# Reading an antibody interface through its substitutions

The starting design is an antibody Fv modelled against a TonB C-terminal domain-containing protein from Sphingobacterium, where it sits across a helix and neighboring loops.

Target sequence: MKWWLFAFLLSVTCGMLFAQASRDSLIVYDVDTHAQFKGGITGWNLFVRDNLDIRDLVNSMDSTAYVDYGLKQTAIIEFTVCEDGVVCDIEIVNKDKISPEFAEEALRVMNRSPKWTPALKNGKAVRTRFKQSIVAVL

Starting design: VH: QVQLQQWGAGLLKPSETLSLTCAVYGGSLSNYYWSWIRQPPGKGLEWIGEIIGKSTEVYNPSLKSRVTMSVDTSKNQFSLKVSSVTAADTAVYFCARINYGRGDESVWGKGTTVTVSS VL: QSVLTQPPSASGTPGQRVSISCSGSSSNIGSNDVWWYQQLPGTAPKLLIFYNDDRPSGVPDRFSGSKSGTSASLAISGLRSEDEADYYCAAKESSTKGDVFGTGTKVTVL

Co-folded model of the target and the binder:
């Protein structure tokens, strides 16, 4: 009877560990060291500055987009930093607050990301979900 | 696994418009950019351009005046048009997803041979 | 219209090491990561190296990449007859926001 209860608890615990270890979308949220862009905030700002095409964005928008979305638009981007630092699973989480053209441009910029420094848990690189913004003043 | 299938007319006369289409299987077009690359006979690879979404396009400056790319999200396809072709546009044309992500996310079409008569 | 310069050819005997250089500028290799592609005759290119020195699954570890400054290198150790192909480096070009390929290197196994 006690051995059967012990086997049941091991089965449940093992299943949870296997599910967490085997799922690509399953993210470690409680990390020891967060994922980081090369050069930190300064590096991120330079990357956005060098890759975001404001002029092309302005030329692609009609005159009413200014009224609908304002002069300053902020894309909130959520993505996975994998164990090898590769960025994947990129989403714009506030599409309803920005113009479709800016959402496309933000996706283009983020798809060109270099590798990040991955998050660490117990000295091992882990997969984490990260949130970052791209701002355009039009 | 993402796979690409490409097609289009392979024989053109000078001044015609080249039109090629690439279909994406085993994945969505959305949230990725997609490229066209060409290779003239016996020569190297030349990047033509890329597209993400409906209207975000980047082109090789030497071709920009003659090239248009487009996306049909309902068919999961993207396309290339090259206007006013000459013999210099004779090449194998590839659709691809290049210089992106993890290694298994790189994918190339098999190529379409386009010949422009002299 | 290539901006990444490679030697037009390289050769070796089976088992030797062959290295292919890829020379660029600050706006491409100097600021961006390098990819390498192998093209067997009559086929589409295939990814060999991504992010300067990483290998996709199924690419043998005798292929290795490196980057320093505005230059990159692909090395093939333990050269085999099936390595006879054209090899291209590629990188983002910051000045155009697009991509650029190398001029290509034909590897011959003697």
């Amino acid at each position: 009877m006690k051995w059967w209860l012990f086997a049941f608890l091991l089965s449940v615990t093992c299943g949870m560990l296997f599910a967490q270890a085997s799922r690509d979308s399953l993210i470690v949220y409680d990390v020891d060291t967060h994922a980081q862009f090369k050069g930190g905030i300064t590096g991120w700002n330079l990357f956005v500055r060098d890759n975001l095409d404001i002029r092309d964005l302005v030329n692609s928008m009609d005159s009413t987009a200014y009224v609908d979305y304002g002069l300053k638009q902020t894309a909130i981007i959520e993505f996975t930093v994998c164990e090898d630092g590769v960025v994947c699973d990129i989403e714009i989480v506030n599409k309803d607050k920005i113009s479709p053209e800016f959402a496309e441009e933000a996706l283009r910029v983020m798809n060109r990301s270099p590798k990040w420094t991955p998050a660490l848990k117990n000295g091992k690189a882990v997969r984490t979900r990260f949130k970052q913004s791209i701002v355009a003043v039009l | 696994q993402v796979q690409l299938q490409q097609w289009g007319a392979g024989l053109l006369k000078p001044s015609e418009t080249l039109s090629l289409t690439c279909a994406v299987y085993g994945g969505s077009l959305s949230n990725y950019y997609w490229s066209w690359i060409r290779q003239p006979p016996g020569k190297g690879l030349e990047w033509i351009g890329e597209i993400i979404g409906k209207s975000t396009e980047v082109y090789n400056p030497s071709l920009k005046s003659r090239v248009t790319m487009s996306v049909d999200t309902s068919k999961n396809q993207f396309s290339l048009k090259v206007s006013s072709v000459t013999a210099a546009d004779t090449a194998v044309y590839f659709c691809a997803r290049i210089n992106y992500g993890r290694g298994d996310e790189s994918v190339w079409g098999k190529g379409t041979t386009v010949t422009v008569s002299s | 219209q290539s901006v990444l310069t490679q030697p037009p050819s390289a050769s070796g005997t089976p088992g030797q090491r062959v290295s292919i250089s890829c020379s660029g500028s600050s706006s491409n290799i100097g600021s961006n990561d390098v990819w390498w592609y192998q093209q067997l005759p009559g086929t589409a290119p295939k990814l060999l190296i991504f992010y300067n020195d990483d290998r996709p699954s199924g690419v043998p570890d005798r292929f290795s990449g490196s980057k320093s400054g505005t230059s990159a290198s692909l090395a093939i150790s333990g050269l085999r007859s099936e390595d006879e192909a054209d090899y291209y480096c590629a990188a983002k070009e910051s000045s155009t926001k697009g991509d650029v390929f190398g001029t290509g290197t034909k590897v011959t196994v003697l």

Binder residues are marked HC (heavy chain) or LC (light chain), and unmarked residues belong to the target. Numbering is sequential along each chain. None of these binders has been made or assayed, so structures and binding effects alike are predictions.

CDR-H2 lies along the helix at E104, L107 and R108. Just beyond it, R112 forms salt bridges with HC E50 and LC D99. CDR-L2 covers S113 through K115, CDR-H3 reaches D84 and V86, and CDR-L3 meets D53. Each mutant is built from, and compared with, the best design so far, called the incumbent.

## HC G101N

Problem: HC G101, in CDR-H3, only grazes V86. What would you anticipate from asparagine here?

Solution: A large decline in predicted binding. The mutant has no reliable pose, so contacts cannot explain the loss.

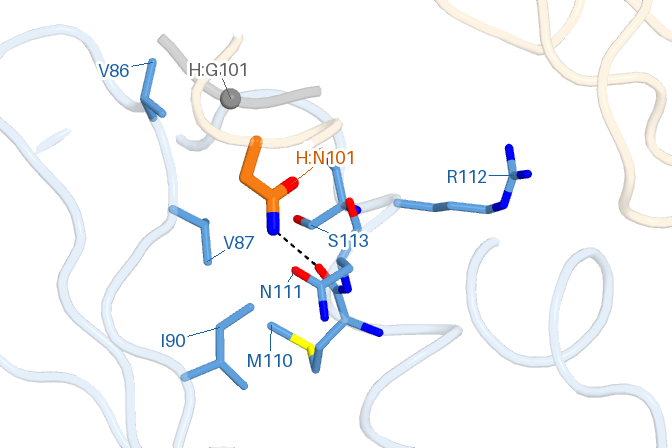
HC G101N near V86, N111 and S113, with the old side chain gray, the new one orange and target residues blue. These views use one predicted model apiece and draw its polar contacts as dashes; the text counts only contacts that most of the models share.

## HC G101L

Problem: Does replacing the same glycine beside V86 with leucine reduce predicted affinity?

Solution: No, it stays about level, and the incumbent stands. Leucine rests against V87 and N111, and HC Y100 and LC K92 gain hydrogen bonds, while HC N31 releases L107 and N111. These changes may cancel out.

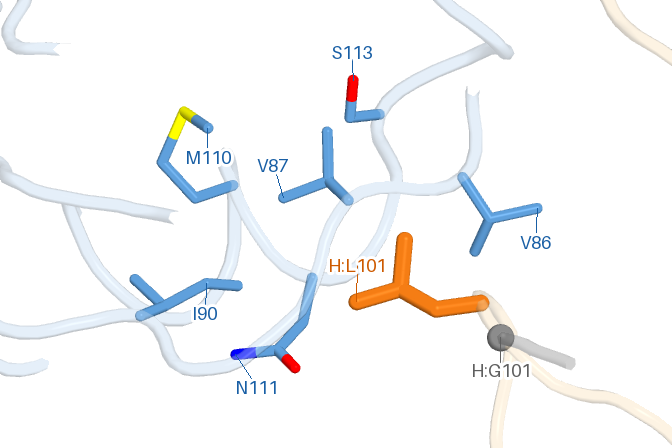
HC G101L beside V86, V87 and N111.

## LC Y51W

Problem: LC Y51, in CDR-L2, lies against V86, P114 and K115 and hydrogen-bonds to the S113 backbone. Is modelled binding enhanced by tryptophan?

Solution: No, greatly diminished, with no dependable pose. Tryptophan is bulkier and lacks the hydroxyl, so it may fit this loop poorly.

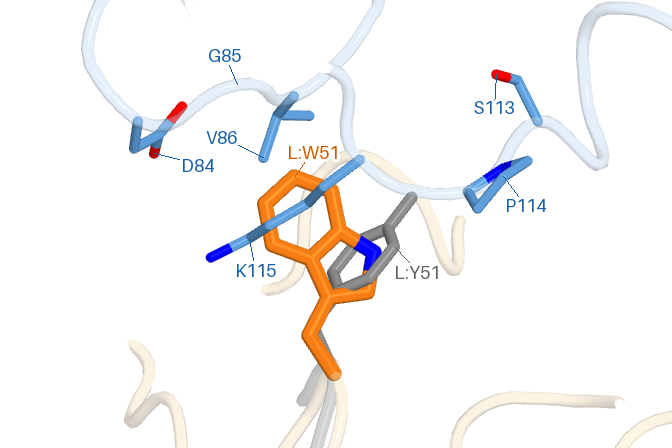
LC Y51W laid onto the incumbent's pose, near S113, P114 and K115.

## HC K54H + LC K97Y + LC D99E

Problem: HC K54, in CDR-H2, makes a backbone hydrogen bond to E104. In CDR-L3, LC K97 and LC D99 form salt bridges with D53 and R112, respectively. Are these substitutions worth making?

Solution: Probably not, since binding is predicted to fall sharply. No convincing pose emerges. Disturbed salt bridges could be responsible, but this mutant cannot separate the three effects.

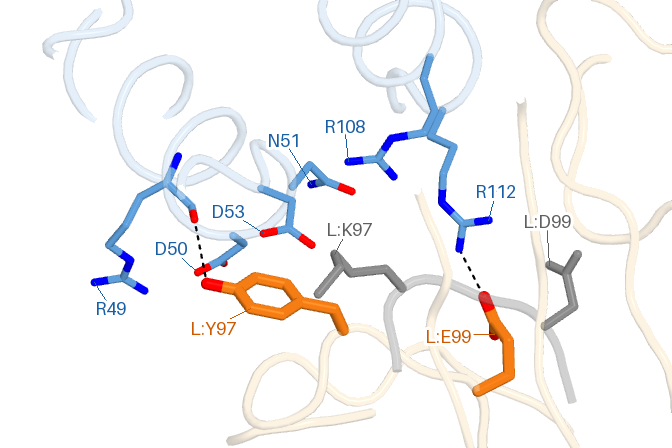
LC K97Y + LC D99E near D53, R108 and R112.

## LC D99E

Problem: If you changed only LC D99, the partner of R112, to glutamate, what would you expect?

Solution: A steep predicted decline, again without a reliable pose. The charge is unchanged, which suggests that the shorter reach of aspartate matters. This substitution alone could account for the preceding loss.

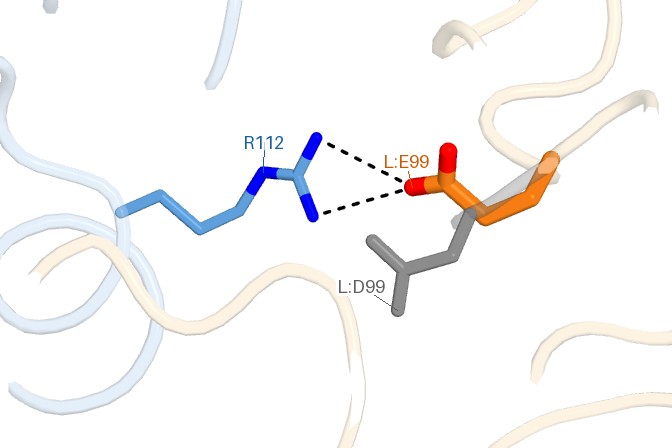
LC D99E beside R112.

## LC K97H

Problem: LC K97 rests against D53 and pairs with its charge. Does histidine reduce predicted affinity?

Solution: Yes, it does, and the pose becomes uncertain. Shorter and mostly neutral, histidine may be a poorer neighbor for this acidic loop residue.

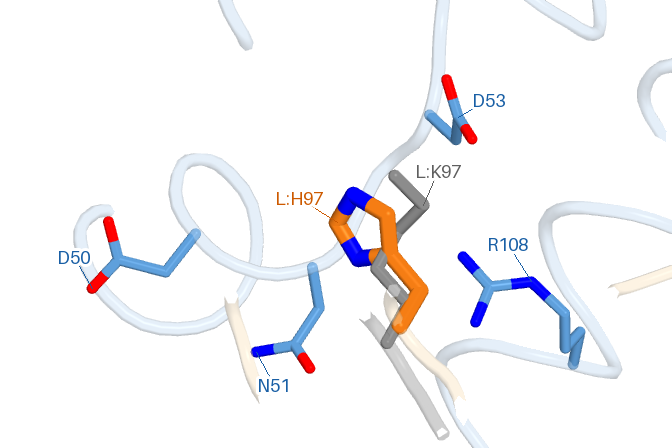
LC K97H near D50, N51 and D53.

## HC G53H

Problem: HC G53, in CDR-H2, brushes E104. Is computed binding enhanced by histidine?

Solution: No, much diminished, with no trustworthy pose. The loop may need the small size or backbone freedom of glycine.

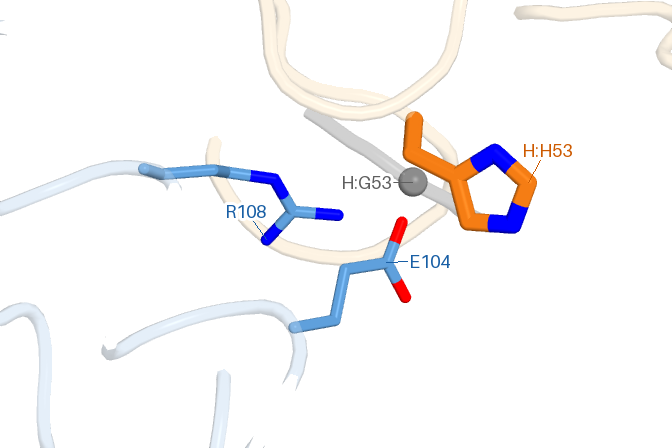
HC G53H near E104 and R108.

## HC I52F + HC K54R + HC T56R

Problem: In CDR-H2, HC I52 leans on L107 and R108. HC K54 and HC T56 hydrogen-bond to E104, and the threonine also touches R108. Is this combination worthwhile?

Solution: Probably, yes. A large gain is predicted, and this mutant becomes the incumbent.

HC F52 spreads over E104, L107, R108 and N111, while HC R54 keeps the backbone bond. HC R56 forms salt bridges with D56 and E105, hydrogen-bonds to S60, and lies along L57, E104 and R108. Elsewhere, HC Y100 engages R112 and LC K92 bonds to N51, though HC N31 loses its contacts and LC K97 its salt bridge. A broad ring on the helix and a long cation between two acids plausibly help, but no single substitution can take the credit.

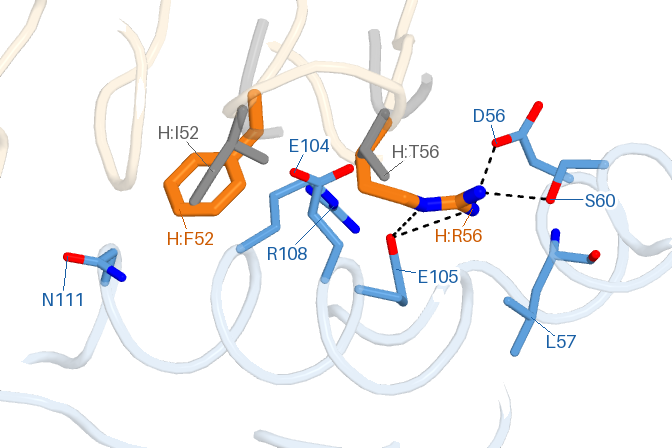
HC I52F + HC T56R among D56, S60, E104, E105 and R108.

## LC A91Y

Problem: LC A91, in CDR-L3, scarcely reaches R112. What outcome would you anticipate from tyrosine?

Solution: A predicted decline. The ring finds no lasting target contact. HC E50 picks up a salt bridge to R112, but HC Y100 and LC Y51 lose hydrogen bonds and HC R56 leaves L57, suggesting that the bulk unsettles the interface indirectly.

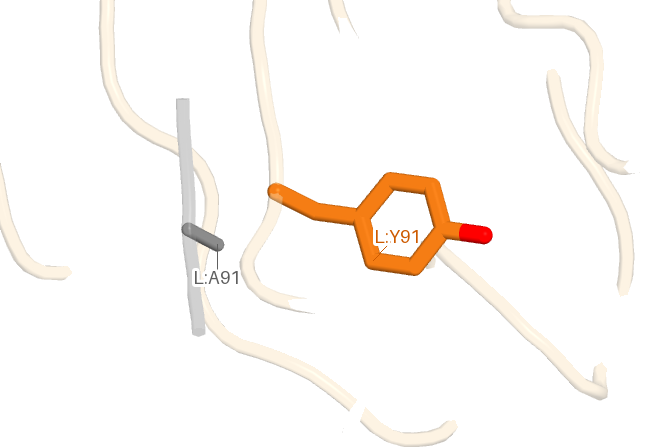
LC A91Y, with no target residue close enough to draw.

## HC Y33N + HC G53P + HC V58E

Problem: HC Y33, in CDR-H1, contacts R108 and N111 and hydrogen-bonds to the R108 backbone. In CDR-H2, HC G53 skims E104 and HC V58 skims R108. Do these substitutions reduce modelled affinity?

Solution: Yes, severely, leaving no credible pose. Losing the ring, stiffening the loop and adding an acid near an acidic patch could each contribute.

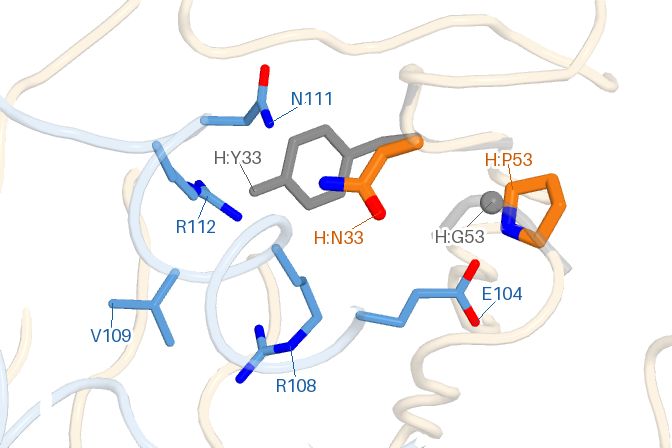
HC Y33N + HC G53P laid onto the incumbent's pose, near E104, R108 and N111.

## HC G101N

Problem: In the incumbent, HC G101 lightly touches V86 and N111. Is predicted binding enhanced by asparagine?

Solution: Yes, enhanced, and the substitution is carried forward. HC N101 hydrogen-bonds to the backbones of V87, M110 and S113 and nestles against N111, although HC Y100 loses its hydrogen bond to R112. An amide suits exposed backbone because it both donates and accepts hydrogen bonds. The same substitution fares badly in the starting design, so its benefit probably depends on the remodelled CDR-H2.

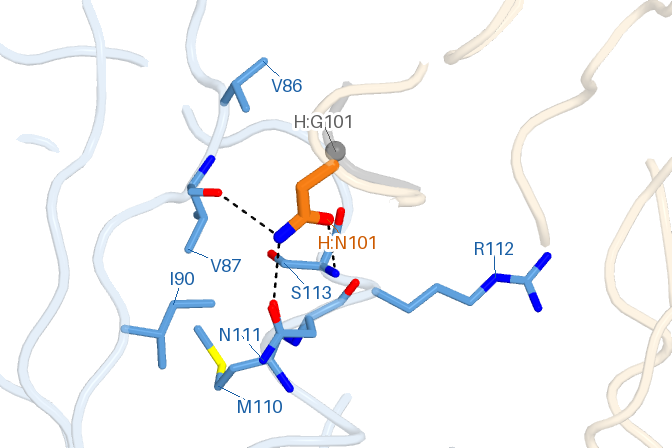
HC G101N among V87, M110, N111 and S113.

## HC N101R

Problem: HC N101 holds the backbone at V87, M110 and S113. Is arginine worth a try?

Solution: Not for binding, as essentially no change is expected, and asparagine stays. Arginine keeps the V87 bond, gives up those to M110 and S113, bonds to N111 and reaches I90. With some added contacts elsewhere, the trade appears even.

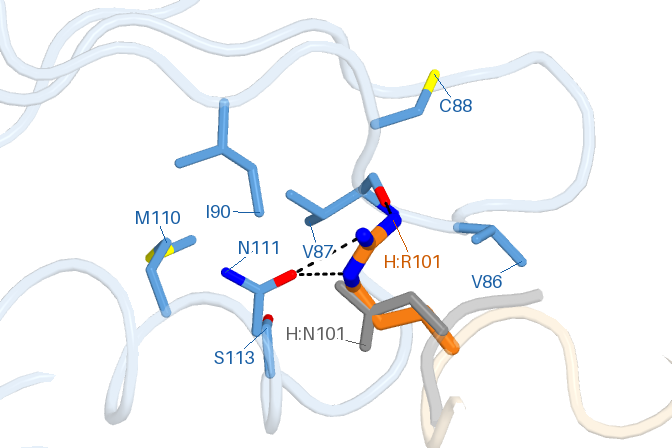
HC N101R near V87, I90 and N111.

## HC V58K

Problem: HC V58 now has no persistent target contact. What would you anticipate from lysine?

Solution: A predicted improvement, making this the incumbent. HC K58 forms salt bridges with D53 and D56. These apparently outweigh its closeness to positively charged R108 and a lost hydrogen bond between LC K97 and the D50 backbone.

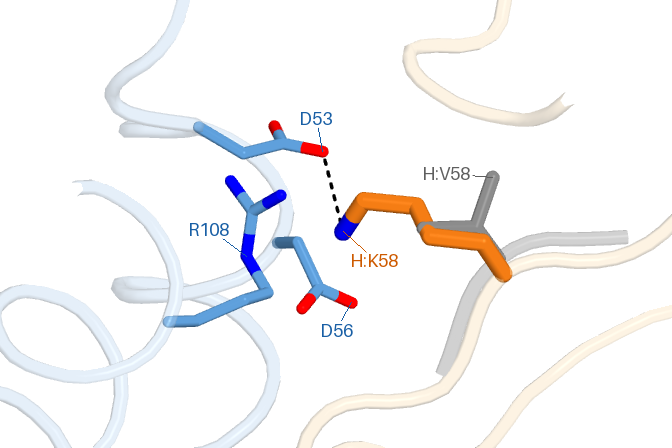
HC V58K near D53, D56 and R108.

## HC R54H + HC S55Q + LC Y51T

Problem: HC R54 and HC S55 hydrogen-bond to E104, while LC Y51 bonds to the S113 backbone and covers P114 and K115. Does this combination reduce computed affinity?

Solution: Yes, it does. HC H54 adds a hydrogen bond to E104 as HC Q55 loses one, and LC T51 retains only a glancing contact with K115. The missing tyrosine is a plausible cause, though its effect is not isolated.

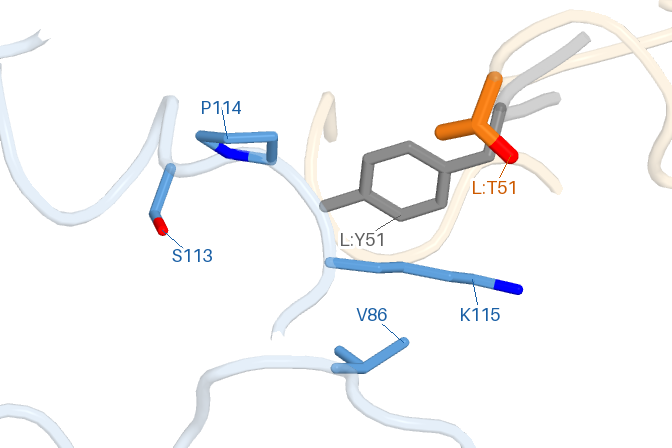
LC Y51T near S113, P114 and K115.

## HC Y33W + HC F52V + LC Y51M

Problem: HC Y33 contacts R108, N111 and R112, HC F52 spans the helix from E104 to N111, and LC Y51 holds S113 through K115. Is predicted binding enhanced in this mutant?

Solution: No, greatly diminished. HC W33 bonds to the L107 backbone but packs only against N111, HC V52 reaches only R108, and LC M51 lacks the S113 bond. HC N101 also loses its V87 bond. Despite some gains elsewhere, thinner coverage of the helix and loop probably explains the fall.

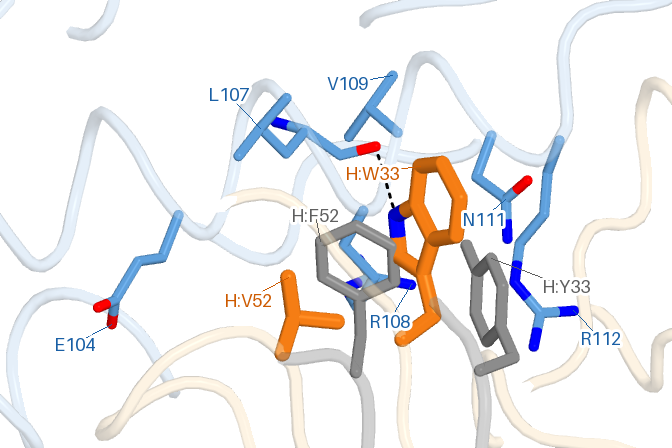
HC Y33W + HC F52V near L107, R108 and N111.

## What this target wants

The best design overall carries HC I52F + HC K54R + HC T56R + HC V58K + HC G101N. It has a confidently modelled interface and is predicted to bind far better than the start.

Final design: VH: QVQLQQWGAGLLKPSETLSLTCAVYGGSLSNYYWSWIRQPPGKGLEWIGEIFGRSREKYNPSLKSRVTMSVDTSKNQFSLKVSSVTAADTAVYFCARINYNRGDESVWGKGTTVTVSS VL: QSVLTQPPSASGTPGQRVSISCSGSSSNIGSNDVWWYQQLPGTAPKLLIFYNDDRPSGVPDRFSGSKSGTSASLAISGLRSEDEADYYCAAKESSTKGDVFGTGTKVTVL

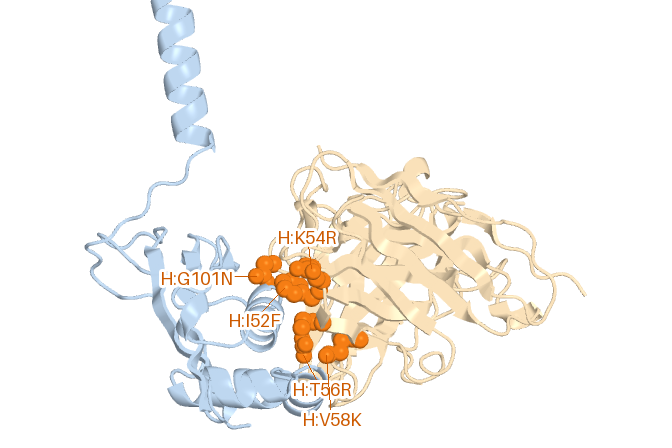
The final complex, with the target pale blue, the binder pale orange and side chains that differ from the start as orange spheres.

The predictions favor aromatic cover for the helix and the following loop: tyrosine at HC 33, phenylalanine at HC 52 and tyrosine at LC 51, with both tyrosines also bonding to target backbone. They favor long, positive side chains at HC 56 and HC 58, facing D53, D56 and E105, while HC 54 and HC 55 hydrogen-bond to E104. With the remodelled CDR-H2, asparagine at HC 101 suits the exposed backbone, and arginine does about as well. LC D99 pairs with R112, and the design retains salt bridges from HC R102 to D84 and LC D54 to K115, though neither is varied here.

The predictions argue against bulk at HC 53 or LC 91, histidine at LC 97, a longer acid at LC 99, and replacing those aromatic residues. As HC 101 shows, each preference is best judged in the design that will carry it.